# Tuning a minibinder against a DUF465 protein

The target is a DUF465 domain-containing protein from Deltaproteobacteria bacterium RBG_13_65_10.

Target sequence: MDAKDEALIAEVAKENEELKKLWEEHLEYKRKIGNLDGRPYLTAEQEIERKRLQKYKLAGKDRIEEIVRPYRQ

Starting binder: SLEADKQQYKGYKQQRKELVELLKRVIKDLKKAIKDGKSKEEVERIFNLVMAVIQLIIDVYPYIQRARARIRAAQ

Predicted structure:
């Protein structure tokens, strides 16, 4: 996501609690994925967990887009 | 927007591709564990990992279909 999208998300989140929660979750998933990617080696269990987190992150972005789409332009 | 929908579609397809490669690796681990005579518990553990990856592949499919449908509707 670029800075323009993040500014729009921040503005809409002031009045939309669902969006605020989704954005907070997105940042937490990104942090957890980053922690895994900082390791020199992942076990199979950790690889699966990384893919699960990526699934949640992508699903959250999809919902975020649905919420912010009416506000674009 | 159409551009955002295209990026989501590409992201889901890339994730599916990576999950298929992970599935191949975990299936290879399962076959090796059986060949090496590993314990029932170890073989079951790896089988559960195979099933978990299969479920993740299944879970991504509706997101691929939804993103594709939005792109088609915008064209």
């Amino acid at each position: 996501m670029d800075a323009k999208d993040e500014a729009l998300i921040a503005e809409v989140a002031k009045e939309n609690e669902e969006l605020k929660k989704l954005w907070e979750e997105h940042l937490e998933y990104k942090r957890k994925i980053g922690n895994l990617d900082g390791r020199p080696y992942l076990t199979a269990e950790q690889e699966i967990e990384r893919k699960r987190l990526q699934k949640y992150k992508l699903a959250g972005k999809d919902r975020i887009e649905e919420i912010v789409r009416p506000y674009r332009q | 927007s159409l551009e955002a929908d295209k990026q989501q579609y590409k992201g889901y397809k890339q994730q599916r591709k990576e999950l298929v490669e992970l599935l191949k690796r975990v299936i290879k681990d399962l076959k090796k564990a059986i060949k090496d005579g590993k314990s029932k518990e170890e073989v079951e553990r790896i089988f559960n990992l195979v099933m978990a990856v299969i479920q993740l592949i299944i879970d991504v499919y509706p997101y691929i279909q939804r993103a594709r449908a939005r792109i088609r509707a915008a064209q």

All structures and binding effects here are computed predictions, not measurements.

## D29E

Q: Binder Asp29, in helix 1, has no steady contact with the target. Would the D29E variant outcompete the starting design?

A: Plausibly not; the two are predicted to be evenly matched. The longer Glu29 only grazes target Ala44, which offers its charge no partner. The starting design remains the running best.

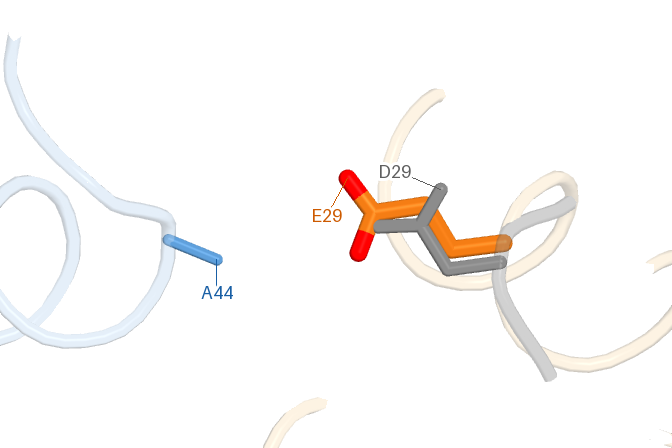
D29E beside target Ala44, with the old side chain gray, the new one orange and target residues blue. Throughout, dashed lines are the polar contacts of just the one model drawn; the text follows the consensus of the predictions, so the two can differ.

## K24E

Q: Binder Lys24, in helix 1, makes no lasting target contact. After K24E, does the binder attach better than before?

A: No, it is predicted to attach about as before. Glu24 finds no partner either, which probably explains why reversing the charge matters so little. The variant is set aside.

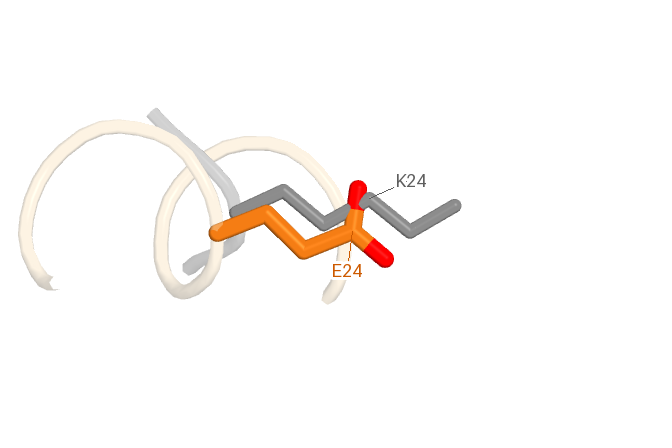
K24E, with no target residue near enough to be drawn.

## Q8H and E18K

Q: In binder helix 1, Gln8 hydrogen-bonds to the backbone of target Leu58, and Glu18 forms a salt bridge with target Lys51. If we introduce Q8H and E18K, should we expect improvement?

A: No, expect a steep decline. The variant has no reliable modelled position on the target. Lys18 may repel the lysine that Glu18 attracts, but the histidine could share the blame.

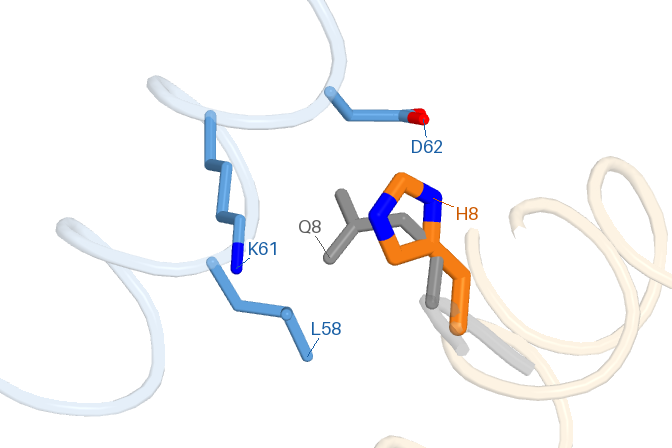
Q8H with target Leu58, Lys61 and Asp62.

## R25K and L49V

Q: Binder Arg25 (helix 1) pairs with target Glu47, while binder Leu49 (helix 2) rests against target Glu45 and Ile48. Any binding penalty from R25K with L49V?

A: Yes, a large predicted penalty, and no trustworthy bound arrangement emerges. Both changes look conservative, yet valine has less reach than leucine, and lysine offers fewer hydrogen bonds than arginine. Either could matter.

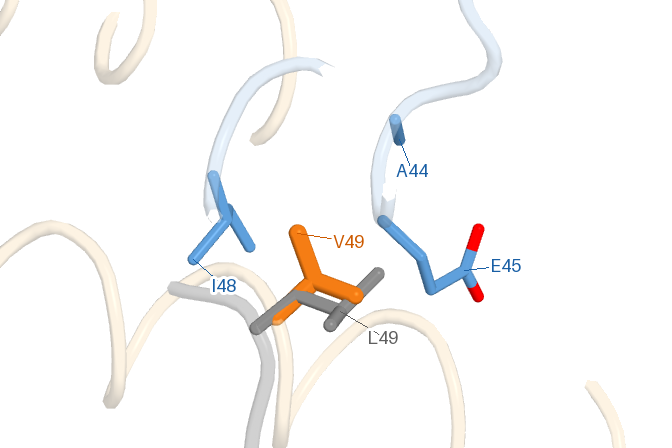
L49V with target Ala44, Glu45 and Ile48.

## G11D and K24E

Q: In binder helix 1, Gly11 just brushes target Leu58, and Lys24 has no steady partner. If G11D and K24E were the only differences from the running best, would binding remain the same?

A: No, it is predicted to increase. Asp11 lies against target Leu58 and forms a salt bridge with target Lys61, while binder Tyr12 gains a hydrogen bond to the backbone of target Ala59. Since K24E alone is neutral, the gain probably comes from giving position 11 a side chain. Both changes carry forward.

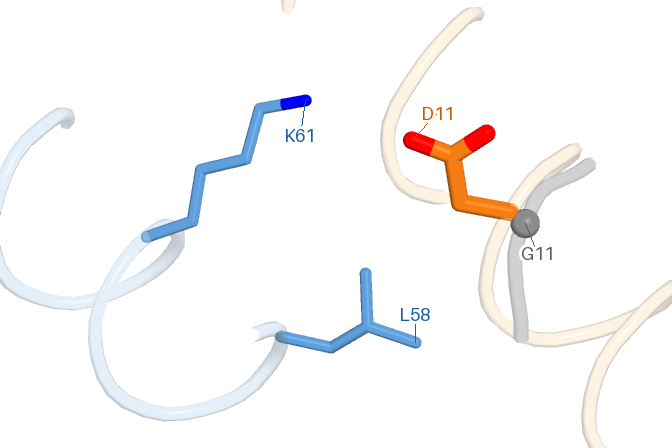
G11D with target Leu58 and Lys61.

## D5E and R16Y

Q: In binder helix 1, Asp5 forms a salt bridge with target Arg69, and Arg16 has no regular target contact. Would the D5E, R16Y variant outcompete the running best?

A: Yes, the prediction is that it would, and both changes are kept. Glu5 sits near the like charge of target Glu65, and Tyr16 finds no partner. Elsewhere, binder Ser1 and Gln8 gain hydrogen bonds to target Asp2 and Lys61 respectively, and binder Leu56 meets target Lys51. However, binder Asp11 loses its packing and salt bridge, and binder Tyr12 its bond to target Leu58. These mixed contacts do not explain the gain or single out either change.

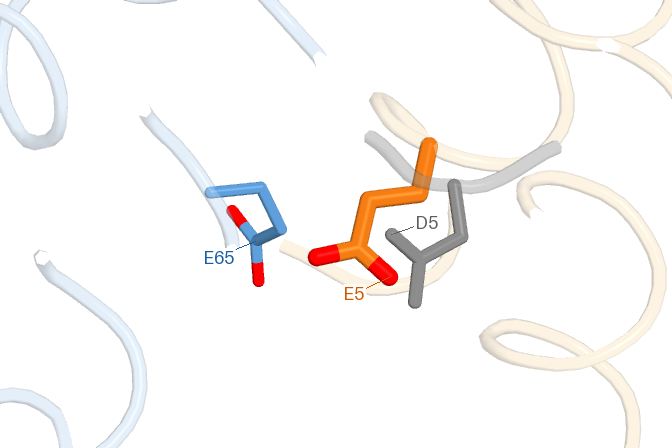
D5E near target Glu65, with the old binder laid onto the new pose.

## E18G and L56K

Q: Binder Glu18 (helix 1) pairs with target Lys51, and binder Leu56 (helix 2) nestles among target Lys51, Arg52 and Lys55. After E18G and L56K, does the binder attach better?

A: No, it is predicted to attach far less well, with no dependable placement. Glycine removes the acid and tends to loosen helices, while lysine brings positive charge to an already positive patch. Both may contribute.

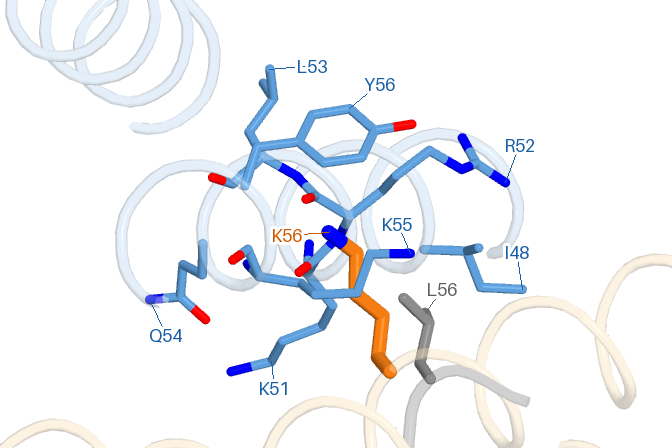
L56K laid onto the earlier design's pose, near target residues including Lys51, Arg52 and Lys55.

## R25N

Q: Binder Arg25, in helix 1, forms a salt bridge with target Glu47. If we introduce R25N, should we expect the binder to improve?

A: No, expect no meaningful change, so Arg25 stays. Asn25 makes no steady contact, suggesting that the bridge is dispensable. That casts suspicion on L49V in the earlier R25K, L49V pair, without proving it responsible.

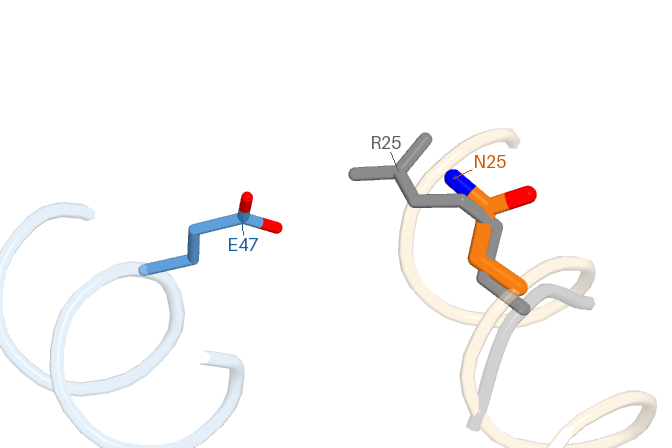
R25N with target Glu47.

## Q8L and R66L

Q: Binder Gln8 (helix 1) now touches and hydrogen-bonds to target Lys61. Binder Arg66 (helix 2) lies against target Asp62 in a salt bridge. Any binding penalty from Q8L with R66L?

A: Yes, a penalty is predicted. Leu8 settles against target Lys61 and Asp62, while Leu66 has no lasting contact. The lost polar interactions may outweigh the new packing and a bridge from binder Glu5 to target Arg69, though neither change is isolated.

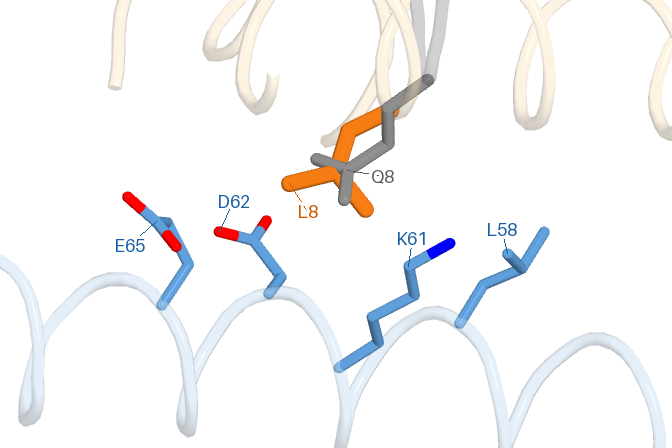
Q8L with target Leu58, Lys61, Asp62 and Glu65, the old binder overlaid on the new pose.

## A52L

Q: Binder Ala52, in helix 2, only skims target Ile48. If A52L were the only difference from the running best, would binding remain the same?

A: No, it is predicted to decrease sharply. Despite its bulk, Leu52 makes the same faint contact. Elsewhere interactions come and go, with binder Tyr63 leaving target Leu58, but they offer no clear explanation. Perhaps the larger side chain disturbs how the helices sit.

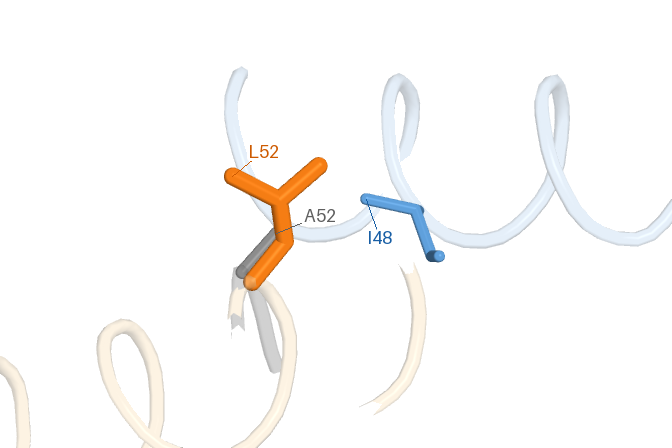
A52L with target Ile48.

## Q8A and R45N

Q: Binder Gln8 (helix 1) hydrogen-bonds to target Lys61, and binder Arg45 (helix 2) pairs with target Glu45. Would the Q8A, R45N variant outcompete the running best?

A: No, it is expected to lose by a wide margin. Ala8 scarcely reaches target Asp62, and Asn45 has no steady partner. Shortening both side chains probably loosens opposite ends of the interface, beyond what a new bridge from binder Arg70 to target Glu66 can offset.

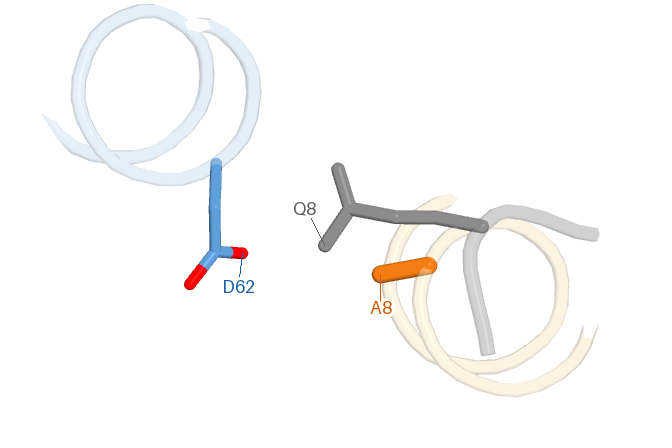
Q8A near target Asp62, with the old binder placed on the new pose.

## E18K and L56F

Q: Binder Glu18 (helix 1) bridges to target Lys51, and binder Leu56 (helix 2) contacts target Lys51, Arg52 and Lys55. After E18K and L56F, does the binder attach better?

A: No, predicted attachment is much poorer, and the bound structure is too uncertain to read. Lys18 may be repelled, and the phenylalanine ring may be too bulky. Every variant replacing Glu18 so far fares badly, but each carries a second change.

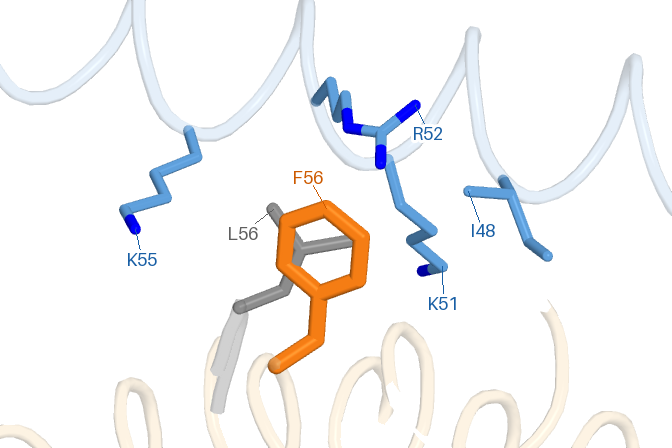
L56F with target Ile48, Lys51, Arg52 and Lys55.

## E5R

Q: Binder Glu5, in helix 1, sits near the similarly charged target Glu65. If we introduce E5R, should we expect improvement?

A: No, expect a large decline. Arg5 meets a different like charge, target Arg69, and binder Gln8 loses its hydrogen bond to target Lys61. An acid probably suits position 5 because it can pair with that target arginine, as it does in several modelled variants.

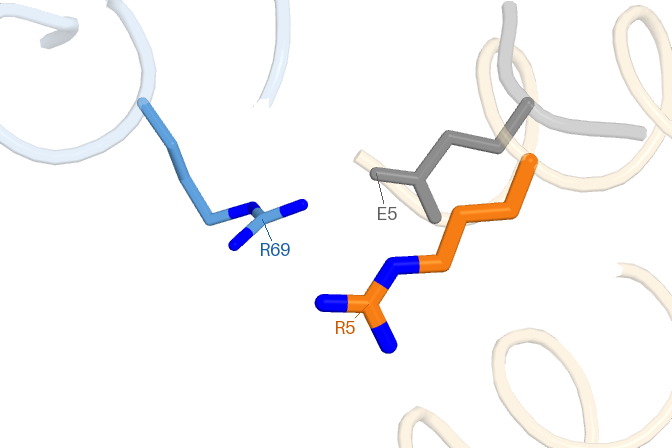
E5R near target Arg69, with the old binder laid onto the new pose.

## I64Q and R66Y

Q: In binder helix 2, Ile64 lightly touches target Leu58, and Arg66 forms a salt bridge with target Asp62. Any binding penalty from I64Q with R66Y?

A: None is predicted, and no bonus either, so the running best stands. Neither new residue keeps a target contact. Binder Glu5 gains a bridge to target Arg69, and binder Gln8 hydrogen-bonds to target Asp62 and the Leu58 backbone, which may compensate. Losing Arg66 therefore need not be costly.

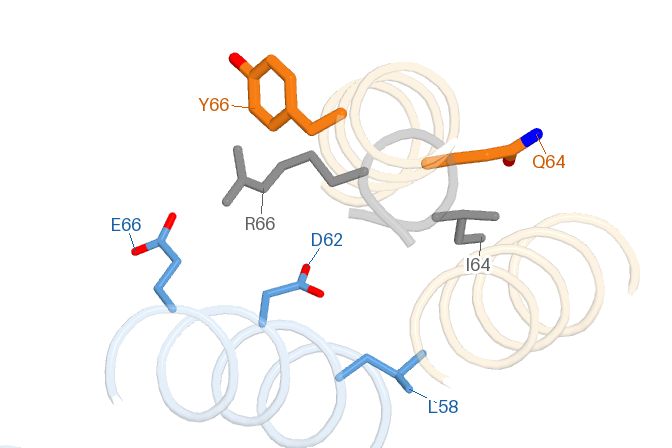
R66Y and I64Q with target Leu58, Asp62 and Glu66.

## L22E and V53A

Q: Binder Leu22 (helix 1) leans on target Glu47 and Ile48, and binder Val53 (helix 2) covers the same isoleucine. If L22E and V53A were the only differences, would binding remain the same?

A: No, computed binding falls steeply. Glu22 still packs there and reaches target Lys51, but it brings negative charge beside target Glu47. Ala53 hardly meets target Ile48, and binder Glu18 loses its salt bridge. Repulsion and thinner hydrophobic cover are both plausible causes.

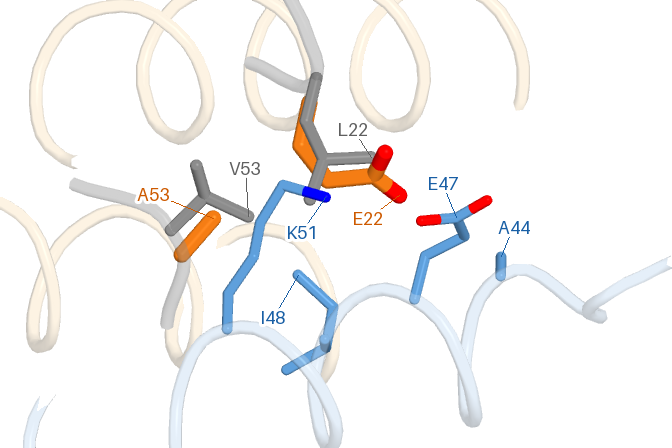
L22E and V53A with target Ala44, Glu47, Ile48 and Lys51.

## L22R and L49Y

Q: Binder Leu22 (helix 1) and Leu49 (helix 2) both press on target Ile48, and touch target Glu47 and Glu45 respectively. Would the L22R, L49Y variant outcompete the running best?

A: No, it is predicted to lose heavily, without settling into a credible complex. Although arginine could complement the nearby acids, target Ile48 seems to prefer leucine neighbours to this charged and aromatic combination.

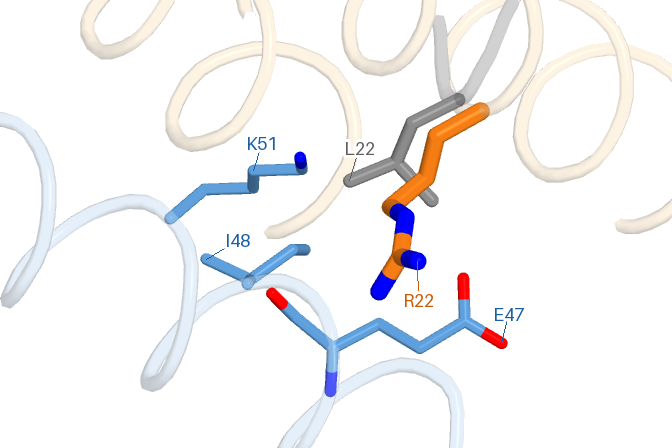
L22R laid onto the earlier design's pose, with target Glu47, Ile48 and Lys51.

## Q8F

Q: Binder Gln8, in helix 1, rests on target Lys61 and hydrogen-bonds to it. After Q8F, does the binder attach better than before?

A: Yes, it is predicted to attach better, and Q8F joins the running best. The binder shifts, and Phe8 lies against target Leu58, Lys61, Asp62 and Glu65. Binder Glu5 bridges to target Arg69 while nearing target Asp62, and binder Asp11 returns to target Leu58. The broad ring probably helps by covering the leucine and the carbon stems of the charged residues, a wider surface than Leu8 or Ala8 reaches.

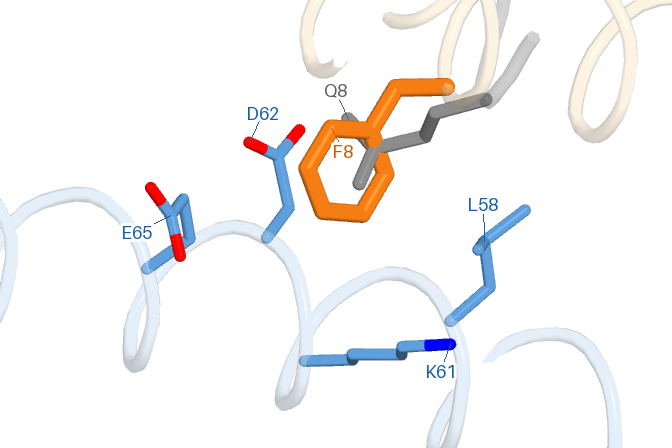
Q8F with target Leu58, Lys61, Asp62 and Glu65, the old binder overlaid on the new pose.

## L19A and D59R

Q: Binder Leu19 (helix 1) lies along target Lys51, and binder Asp59 (helix 2) meets target Lys55 through packing and a salt bridge. If we introduce L19A and D59R, should we expect improvement?

A: No, expect a severe decline. The binder cannot be placed with confidence. Alanine presumably gives up packing on one target lysine, while arginine turns attraction to the other into repulsion.

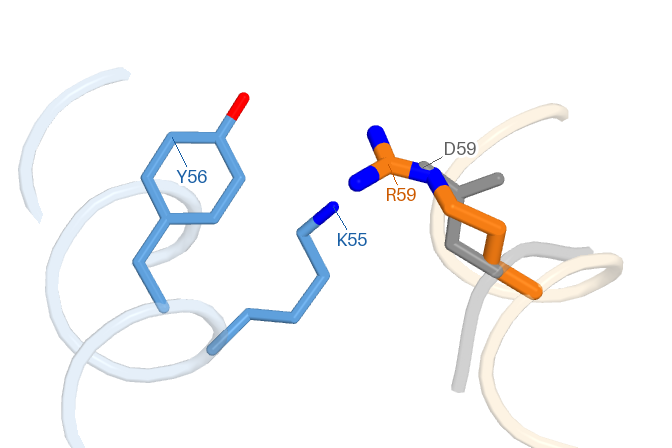
D59R laid onto the earlier design's pose, with target Lys55 and Tyr56.

## R45K and V60D

Q: In binder helix 2, Arg45 pairs with target Glu45, and Val60 sits against target Lys55. Any binding penalty from R45K with V60D?

A: Yes, a predicted penalty, so neither is kept. Lys45 retains the charge but loses the salt bridge, and Asp60 only grazes target Lys55 without forming one. Either loss could explain the decline, and nearby opposite charges evidently do not guarantee a pairing.

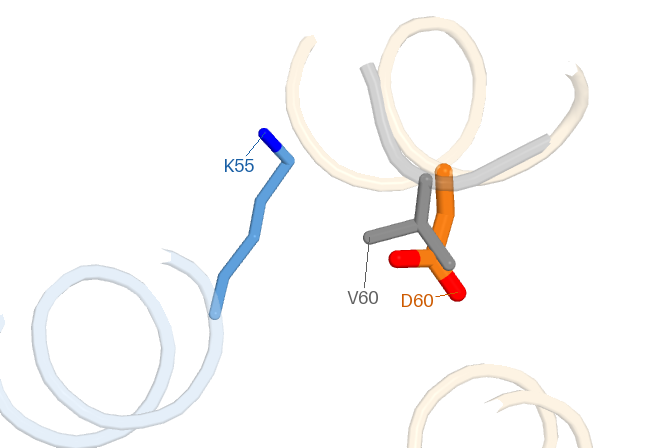
V60D with target Lys55.

## D5E, Q8F, G11D, R16Y and K24E together

The overall best design carries these changes, all in helix 1, and is predicted to bind far better than the start.

Final binder: SLEAEKQFYKDYKQQYKELVELLERVIKDLKKAIKDGKSKEEVERIFNLVMAVIQLIIDVYPYIQRARARIRAAQ

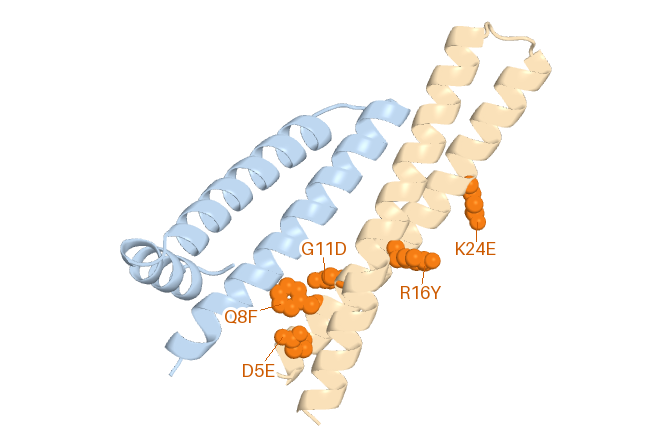
The final complex, with the target pale blue, the binder pale orange and side chains that differ from the start as orange spheres.

## What this target wants from a binder

The predictions favor a broad aromatic side chain at binder position 8, spanning target Leu58, Lys61, Asp62 and Glu65. Binder Asp11, Tyr12 and Gln15 add packing around target Leu58, with aspartate apparently preferable to glycine at 11. Binder Tyr16 and Glu24 have no demonstrated benefit of their own.

They also favor keeping the binder's aliphatic residues: Leu22, Leu49 and Val53 around target Ile48, and Leu19, Leu56 and Val60 along target Lys51, Arg52 and Lys55. Around this packing, binder acids at 5, 18 and 59 pair with target Arg69, Lys51 and Lys55 respectively, and binder Arg45 pairs with target Glu45. The bridges from binder Arg25 and Arg66 appear more negotiable.

The clearest things to avoid in the binder are arginine at 5 and leucine in place of the small Ala52, each predicted to be very costly alone. Paired changes argue more tentatively against positive charge at 18, 56 or 59, either charge at 22, and shortening the aliphatic side chains that cover the target helix.